Nanobody design against an archaeal ACT domain

Our surface is a stretch of beta sheet, with the loops at its edges, on an ACT domain-containing protein from Euryarchaeota. It mixes exposed hydrophobic side chains with polar and charged ones, and we approach it with a nanobody of 119 residues. Every structure and outcome here is a model's prediction, plausible but untested by experiment.

The target sequence: MKHLKILSVFIENKPKRLSKIIEELSKEGLFISGLAIADAGDFGIVRLILNDVKKGASILSKHEMIANIQDVVGVNVNNATISEIAKILGENNVNIEDALGFGFIDNEKILVLKVDNIELANKVLSKEGFKIY

The starting nanobody: QVQLVESGGGLVQAGGSLRLSCAASGITISDLIMGWYRQAPGKERELVAGILVAENVLYYADSVKGRFTISRDNAKNTVYLQMNSLKPEDTAVYYCAAFDMSSSREKYWGQGTQVTVSS

Structure prediction before any mutation:
């Protein structure tokens, strides 16, 4: 029912595009606790962990940037390895569609994953003793 | 073999509309980033619209925002560019491109389709 949400923004790879996104979000009091970039040369997909993704999307829309709010898995990795997480998900037939990177929530390091079945992923990881966000 | 085939280009008067299609074969677009580029004579090729197909994350260059719309039909393995309110400065060869961001990082290009906007 409650899923971690992130903001995904498609940007052109030109000087100052990323810094403008960060600047505009910060001006409105948003805290960016995680950032990942998937680069394709002429453009990239920027993924942001924010304290308020709806406000973030609204701010970017005012600057004519299209951003998607996406449901993801956030799992604590302070005392767990990526290989342990991947093994458990694979054994339970959860496909990891994308590894979006690392971030922080409440000073805890998290791994952010896009999966084909978020409810099942969160359930099996929680059952195995991982902290889910 | 991967092929991207553009269609829908042509001559149109300013203010008119065109719809470009890019049919892909040999690769499934649902996991790709698809883009429309254009190149006017004597200019560098520029990205005008893009889509991360799986997540429906869209991009438009400032020069085309509000006039162009990128979309796709996964069942037909096809990406579209609806171009409205066309201007003479939109005149260019339009290219479809596909980007596989896996470890291979492969890029595929179509042959291009000419769009000419008369005043």

Numbering runs sequentially along each chain, with no antibody scheme. Each mutant is made from the current lead and compared with it. We begin with the starting nanobody, which the model cannot place on the target with confidence.

Mutant 1. R105->F swaps a positive charge in the binder's CDR3 for an aromatic ring. With no settled pose, we cannot say what the arginine touches. Predicted binding is weaker, and we keep R105. The mutant's placement is just as uncertain, so there are no contacts to explain the loss.

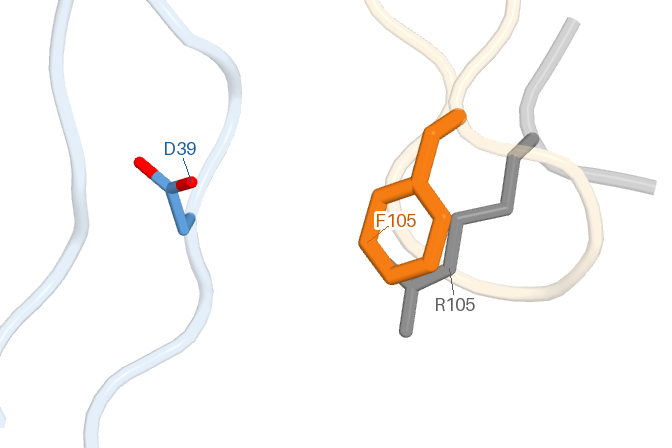
R105->F near target D39, with the old side chain in gray, the new one in orange and the target's residues in blue. The close-ups each come from a single predicted structure, whose polar contacts are dashed; some don't hold up in repeat predictions, and the text doesn't count them.

Mutant 2. N56->Q lengthens an amide side chain in CDR2 by one carbon, again at a position with no known partners. The calculation disfavors it, and asparagine stays. The model still finds no reliable pose, which leaves the reason open.

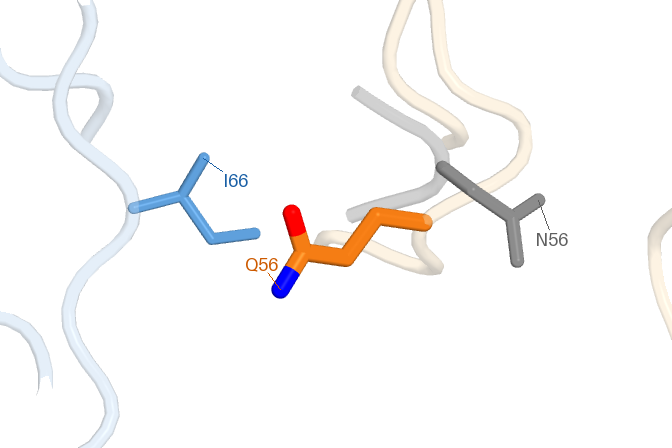
N56->Q near target I66, with the old binder laid onto the new pose.

Mutant 3. L58->I, also in CDR2, moves the branch of the side chain closer to the backbone. We have no dependable contacts for the leucine either. Predicted binding is stronger, and this becomes the current lead. Now there is a pose to read: binder I58 rests against target I66, and their backbones share a hydrogen bond. Beta-branched residues like an extended conformation, so isoleucine may help this segment line up with the target's chain.

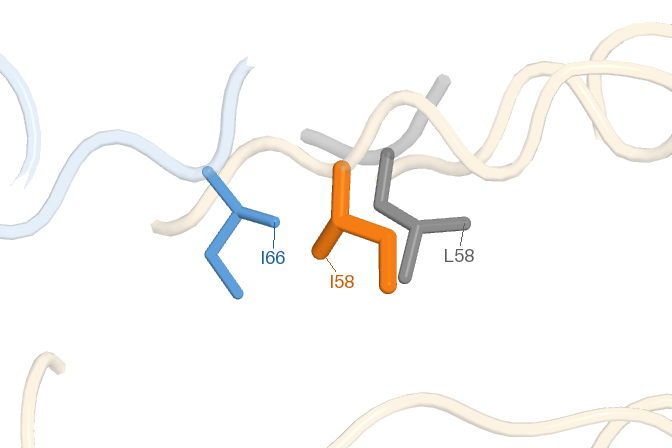
L58->I beside target I66.

Mutant 4. I33->V + Y59->W trims a CDR1 side chain and enlarges a CDR2 ring. The isoleucine lies against target F10, F43 and I45, while the tyrosine covers target F10 and E12 and hydrogen-bonds to E12. The pair is strongly favored by the calculation, and we carry both forward. V33 retains only the contact with F43, and W59 covers F10 and E12 without the hydrogen bond. Elsewhere, binder L47 reaches target F10, and binder E55 gains a hydrogen bond to target S8. A broader ring and a smaller aliphatic group may fit better around the target's phenylalanines, but we cannot divide the credit.

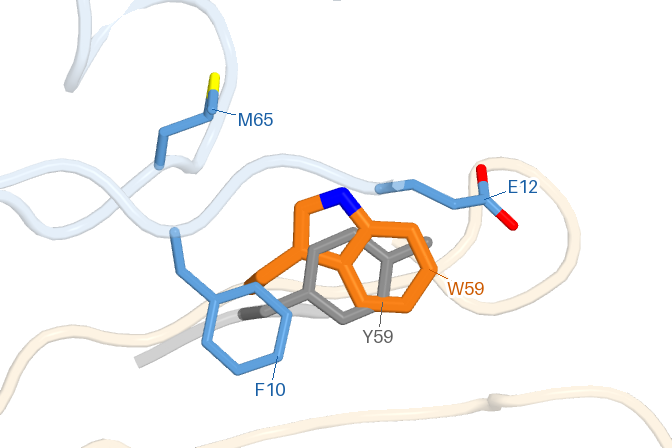
Y59->W with target F10, E12 and M65.

Mutant 5. F99->Y adds a hydroxyl to a CDR3 ring that sits against target F43. Predicted binding is much weaker, so phenylalanine stays. The tyrosine leaves F43, lies on target A40 and G41, and hydrogen-bonds to target D39. Other contacts shift too, and the backbone bond between binder I58 and target I66 disappears. Satisfying the hydroxyl may pull the interface out of register, in which case the new hydrogen bond costs more than it earns.

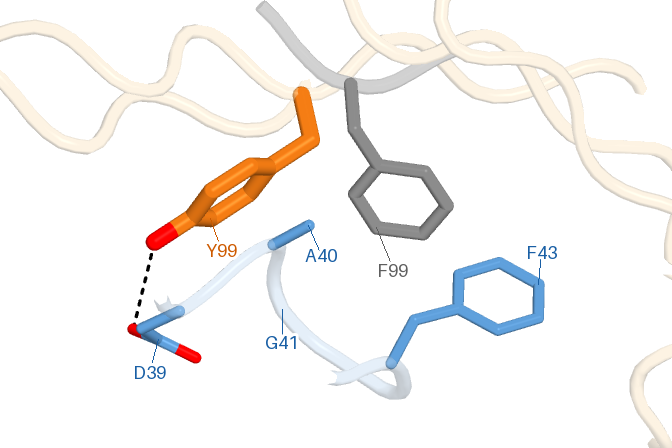
F99->Y among target D39, A40, G41 and F43.

Mutant 6. V33->P puts proline into CDR1, where the valine contacts target F43. This is heavily disfavored by the calculation, and we keep valine. The model can no longer place the binder reliably. Proline restricts the backbone and lacks an amide hydrogen, so it may distort the strand that presents this side chain.

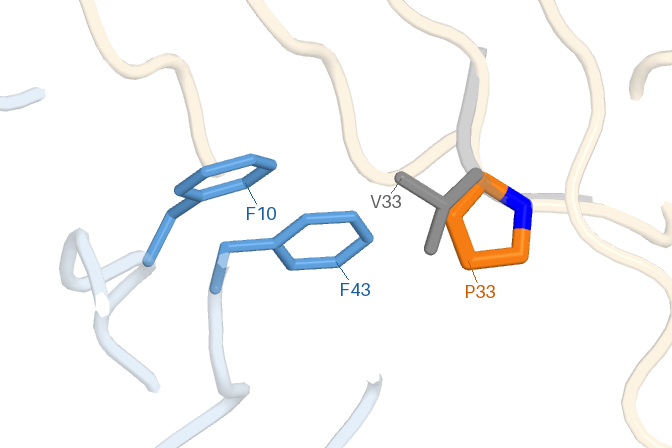
V33->P near target F10 and F43, with the mutant laid onto the earlier design's pose.

Mutant 7. F99->W offers a larger ring system in place of the phenylalanine that meets target F43. Predicted binding falls a long way, and the current lead stands. No trustworthy pose remains. Tyrosine and tryptophan both add bulk and a polar group, which suggests that this spot suits a plain, compact ring.

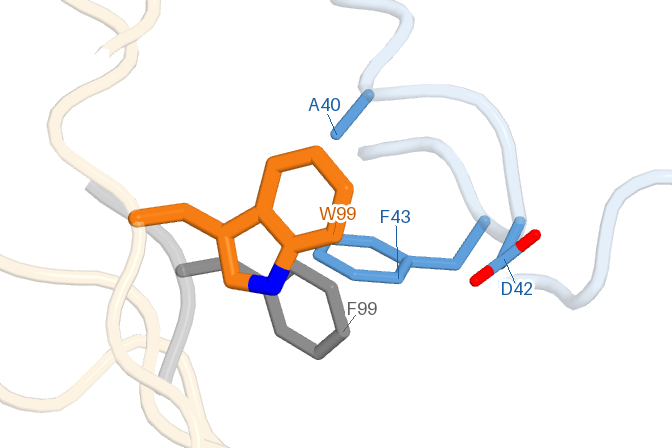
F99->W near target A40, D42 and F43.

Mutant 8. E55->Y replaces an acid in CDR2 with a neutral aromatic. The glutamate forms a salt bridge with target R47, hydrogen-bonds to target S8 and N68, and leans on N68. The calculation comes down firmly against the mutation, so E55 remains. The pose becomes uncertain. Tyrosine can make hydrogen bonds but cannot balance the arginine's charge, and we may be removing a polar anchor.

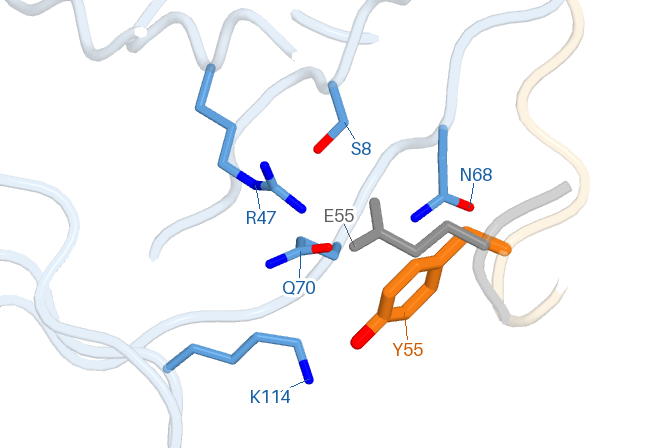
E55->Y near target S8, R47, N68, Q70 and K114, with the mutant laid onto the earlier design's pose.

Mutant 9. I58->L restores the original leucine, now alongside V33 and W59. The isoleucine has both side-chain contact and a backbone hydrogen bond with target I66. Predicted binding is far weaker, and we hold on to I58. The model loses its confidence in the pose. Isoleucine is thus preferred in both backgrounds, and since the two residues are isomers, shape is the likely reason.

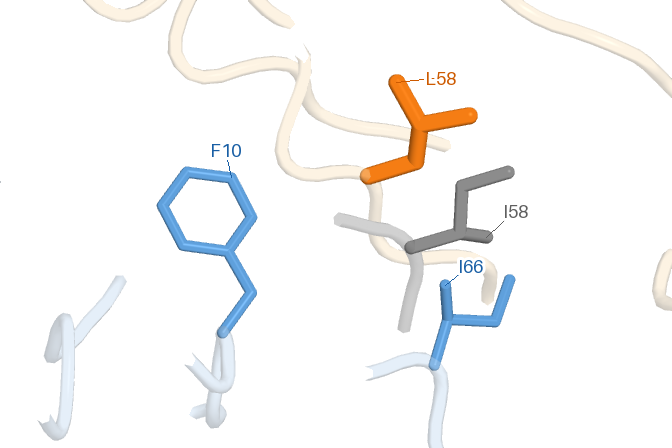
I58->L near target F10 and I66.

Mutant 10. V57->I + W59->I changes the CDR2 residues on either side of I58. The valine touches target S8, V9, F10 and N68, and the tryptophan covers F10 and E12. Together the mutations are strongly disfavored by the calculation, and neither is kept. I57 holds its neighbors except S8, while I59 touches target F10, I11, E12 and F43. Binder E55 trades its hydrogen bond to target S8 for one to Q70, and binder L52 replaces L47 against target F10. Losing the broad indole face could be the cost, but neither mutation is tested alone.

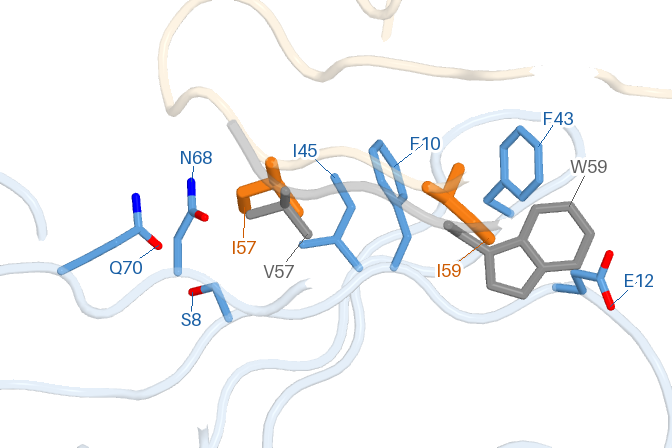
V57->I + W59->I with target S8, F10, E12, F43, I45, N68 and Q70.

Mutant 11. G50->R introduces a long, charged side chain in CDR2, where the glycine only grazes target F10. Predicted binding becomes much weaker, so glycine stays. We get no dependable pose. The space over F10 is probably too tight and too hydrophobic for arginine, so a residue with little contact is not necessarily free to change.

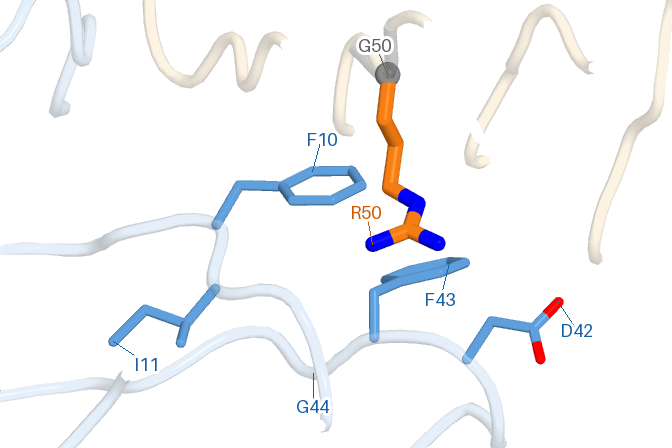
G50->R near target F10, I11, D42, F43 and G44, with the mutant laid onto the earlier design's pose.

Mutant 12. V57->L, on its own, lengthens the CDR2 side chain that touches target S8, V9, F10 and N68. The calculation favors it by a wide margin, and we have a new current lead. L57 contacts S8, F10 and N68, but not V9. Binder L52 takes over from L47 against target F10, and binder E55 gives up its hydrogen bond to S8 and its packing on N68 in favor of target Q70 and K114. Much the same shifts appear in mutant 10, so they cannot explain the gain by themselves. Leucine's longer reach and more distant branch may simply fit this patch better.

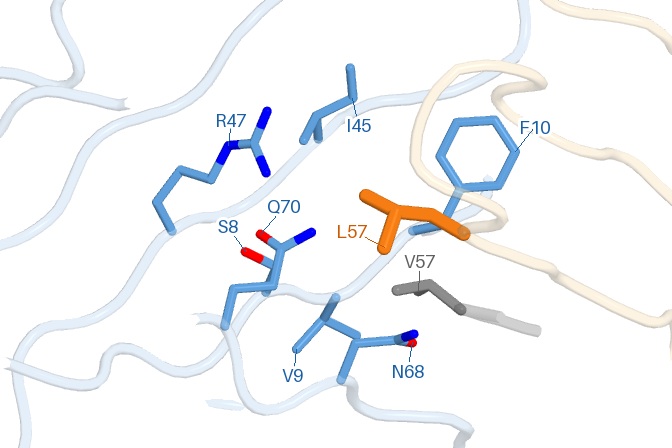
V57->L with target S8, V9, F10, I45, R47, N68 and Q70.

Mutant 13. I51->F places a ring in CDR2 where the isoleucine makes only glancing contact with target F10. Predicted binding is weaker, and we retain I51. The ring gets no better hold on F10. Binder E55 gains a backbone hydrogen bond with target N68, and binder D62 moves away from the like charge of target E64. Both look helpful, so the contacts do not account for this result.

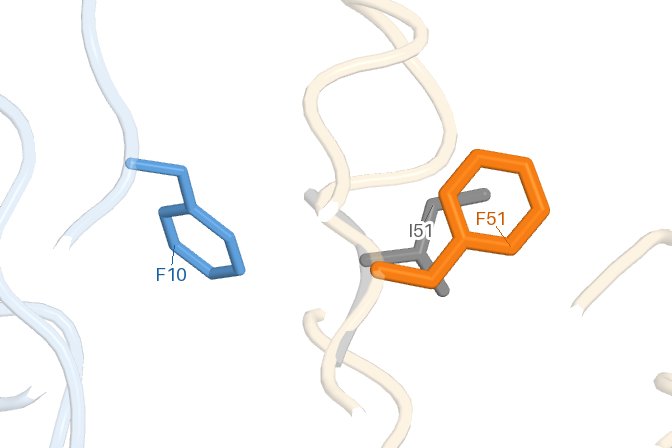
I51->F near target F10.

Mutant 14. V33->L enlarges the CDR1 valine, which in the current lead touches both target F10 and F43. It is sharply disfavored by the calculation, and valine stays. Leucine meets the same rings, and binder E55 again gains a backbone hydrogen bond with target N68, but binder L52 loses its contact with F10. The extra bulk may crowd out that neighbor. With the proline result, this suggests a small side chain on an undistorted backbone.

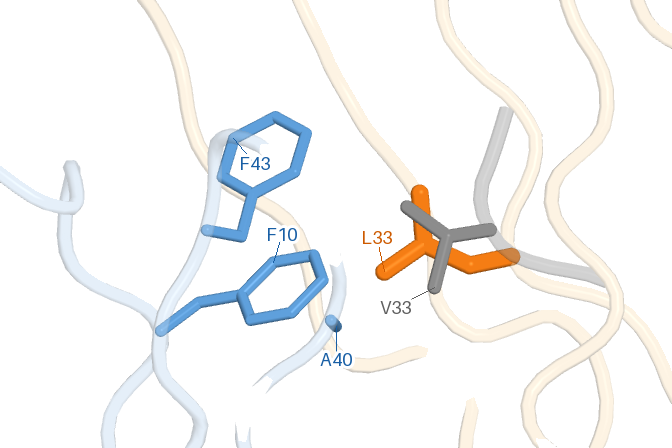
V33->L with target F10, A40 and F43.

Mutant 15. M101->Y exchanges a flexible CDR3 side chain, lying on target A40 and I45, for an aromatic one. Predicted binding is essentially unchanged, and the current lead keeps its methionine. Tyrosine touches the same residues, so this spot seems to accept either shape.

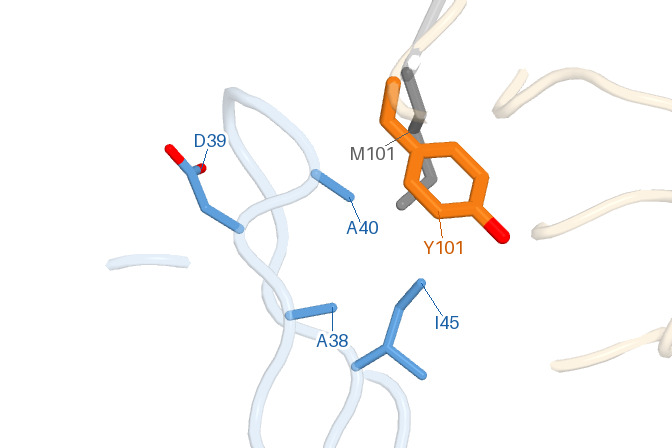
M101->Y with target A38, D39, A40 and I45.

The best design overall is mutant 12, which carries I33->V + V57->L + L58->I + Y59->W. Its predicted binding is far stronger than that of the starting nanobody, and its interface is modelled with confidence.

The final sequence: QVQLVESGGGLVQAGGSLRLSCAASGITISDLVMGWYRQAPGKERELVAGILVAENLIWYADSVKGRFTISRDNAKNTVYLQMNSLKPEDTAVYYCAAFDMSSSREKYWGQGTQVTVSS

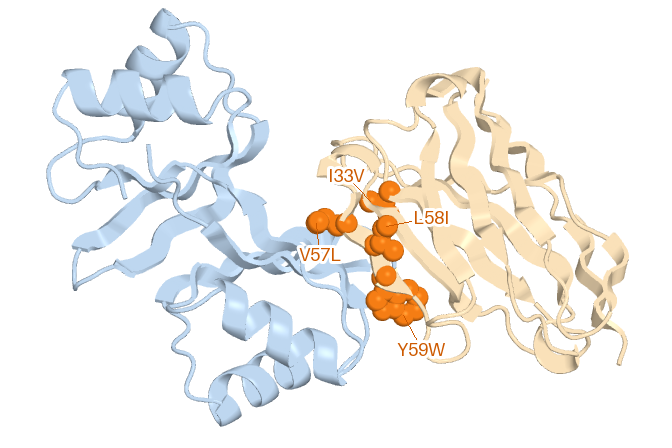
The whole final complex, with the target in pale blue, the binder in pale orange and the side chains that differ from the start as orange spheres.

So what does this target want? The predictions favor a closely fitted hydrophobic cover over target F10, F43 and I45, supplied by binder V33, L47, L52, L57 and W59. CDR2 carries much of the interface, with leucine at 57 and isoleucine at 58, the latter against target I66. A broad ring at 59 and a small valine at 33 are favored as a pair. In CDR3, the calculation prefers phenylalanine at 99, which ends up on target A40 and G41, and accepts methionine or tyrosine at 101.

Around that center, the model favors complementary charges. Binder E55 pairs with target R47 and hydrogen-bonds to Q70, while binder R105 and K107 pair with target D39 and D42. Binder Y37 also hydrogen-bonds to D42, though neither it nor K107 is tested by mutation. Like charges remain close at binder E55 and target D98, and at binder D62 and target E64.

The predictions argue against aromatic replacements at binder positions 51, 55 and 105, glutamine at 56, arginine at 50, proline or leucine at 33, leucine at 58, and larger or more polar rings at 99. On this surface, they reward the shape of a side chain more reliably than added bulk or an extra hydrogen bond.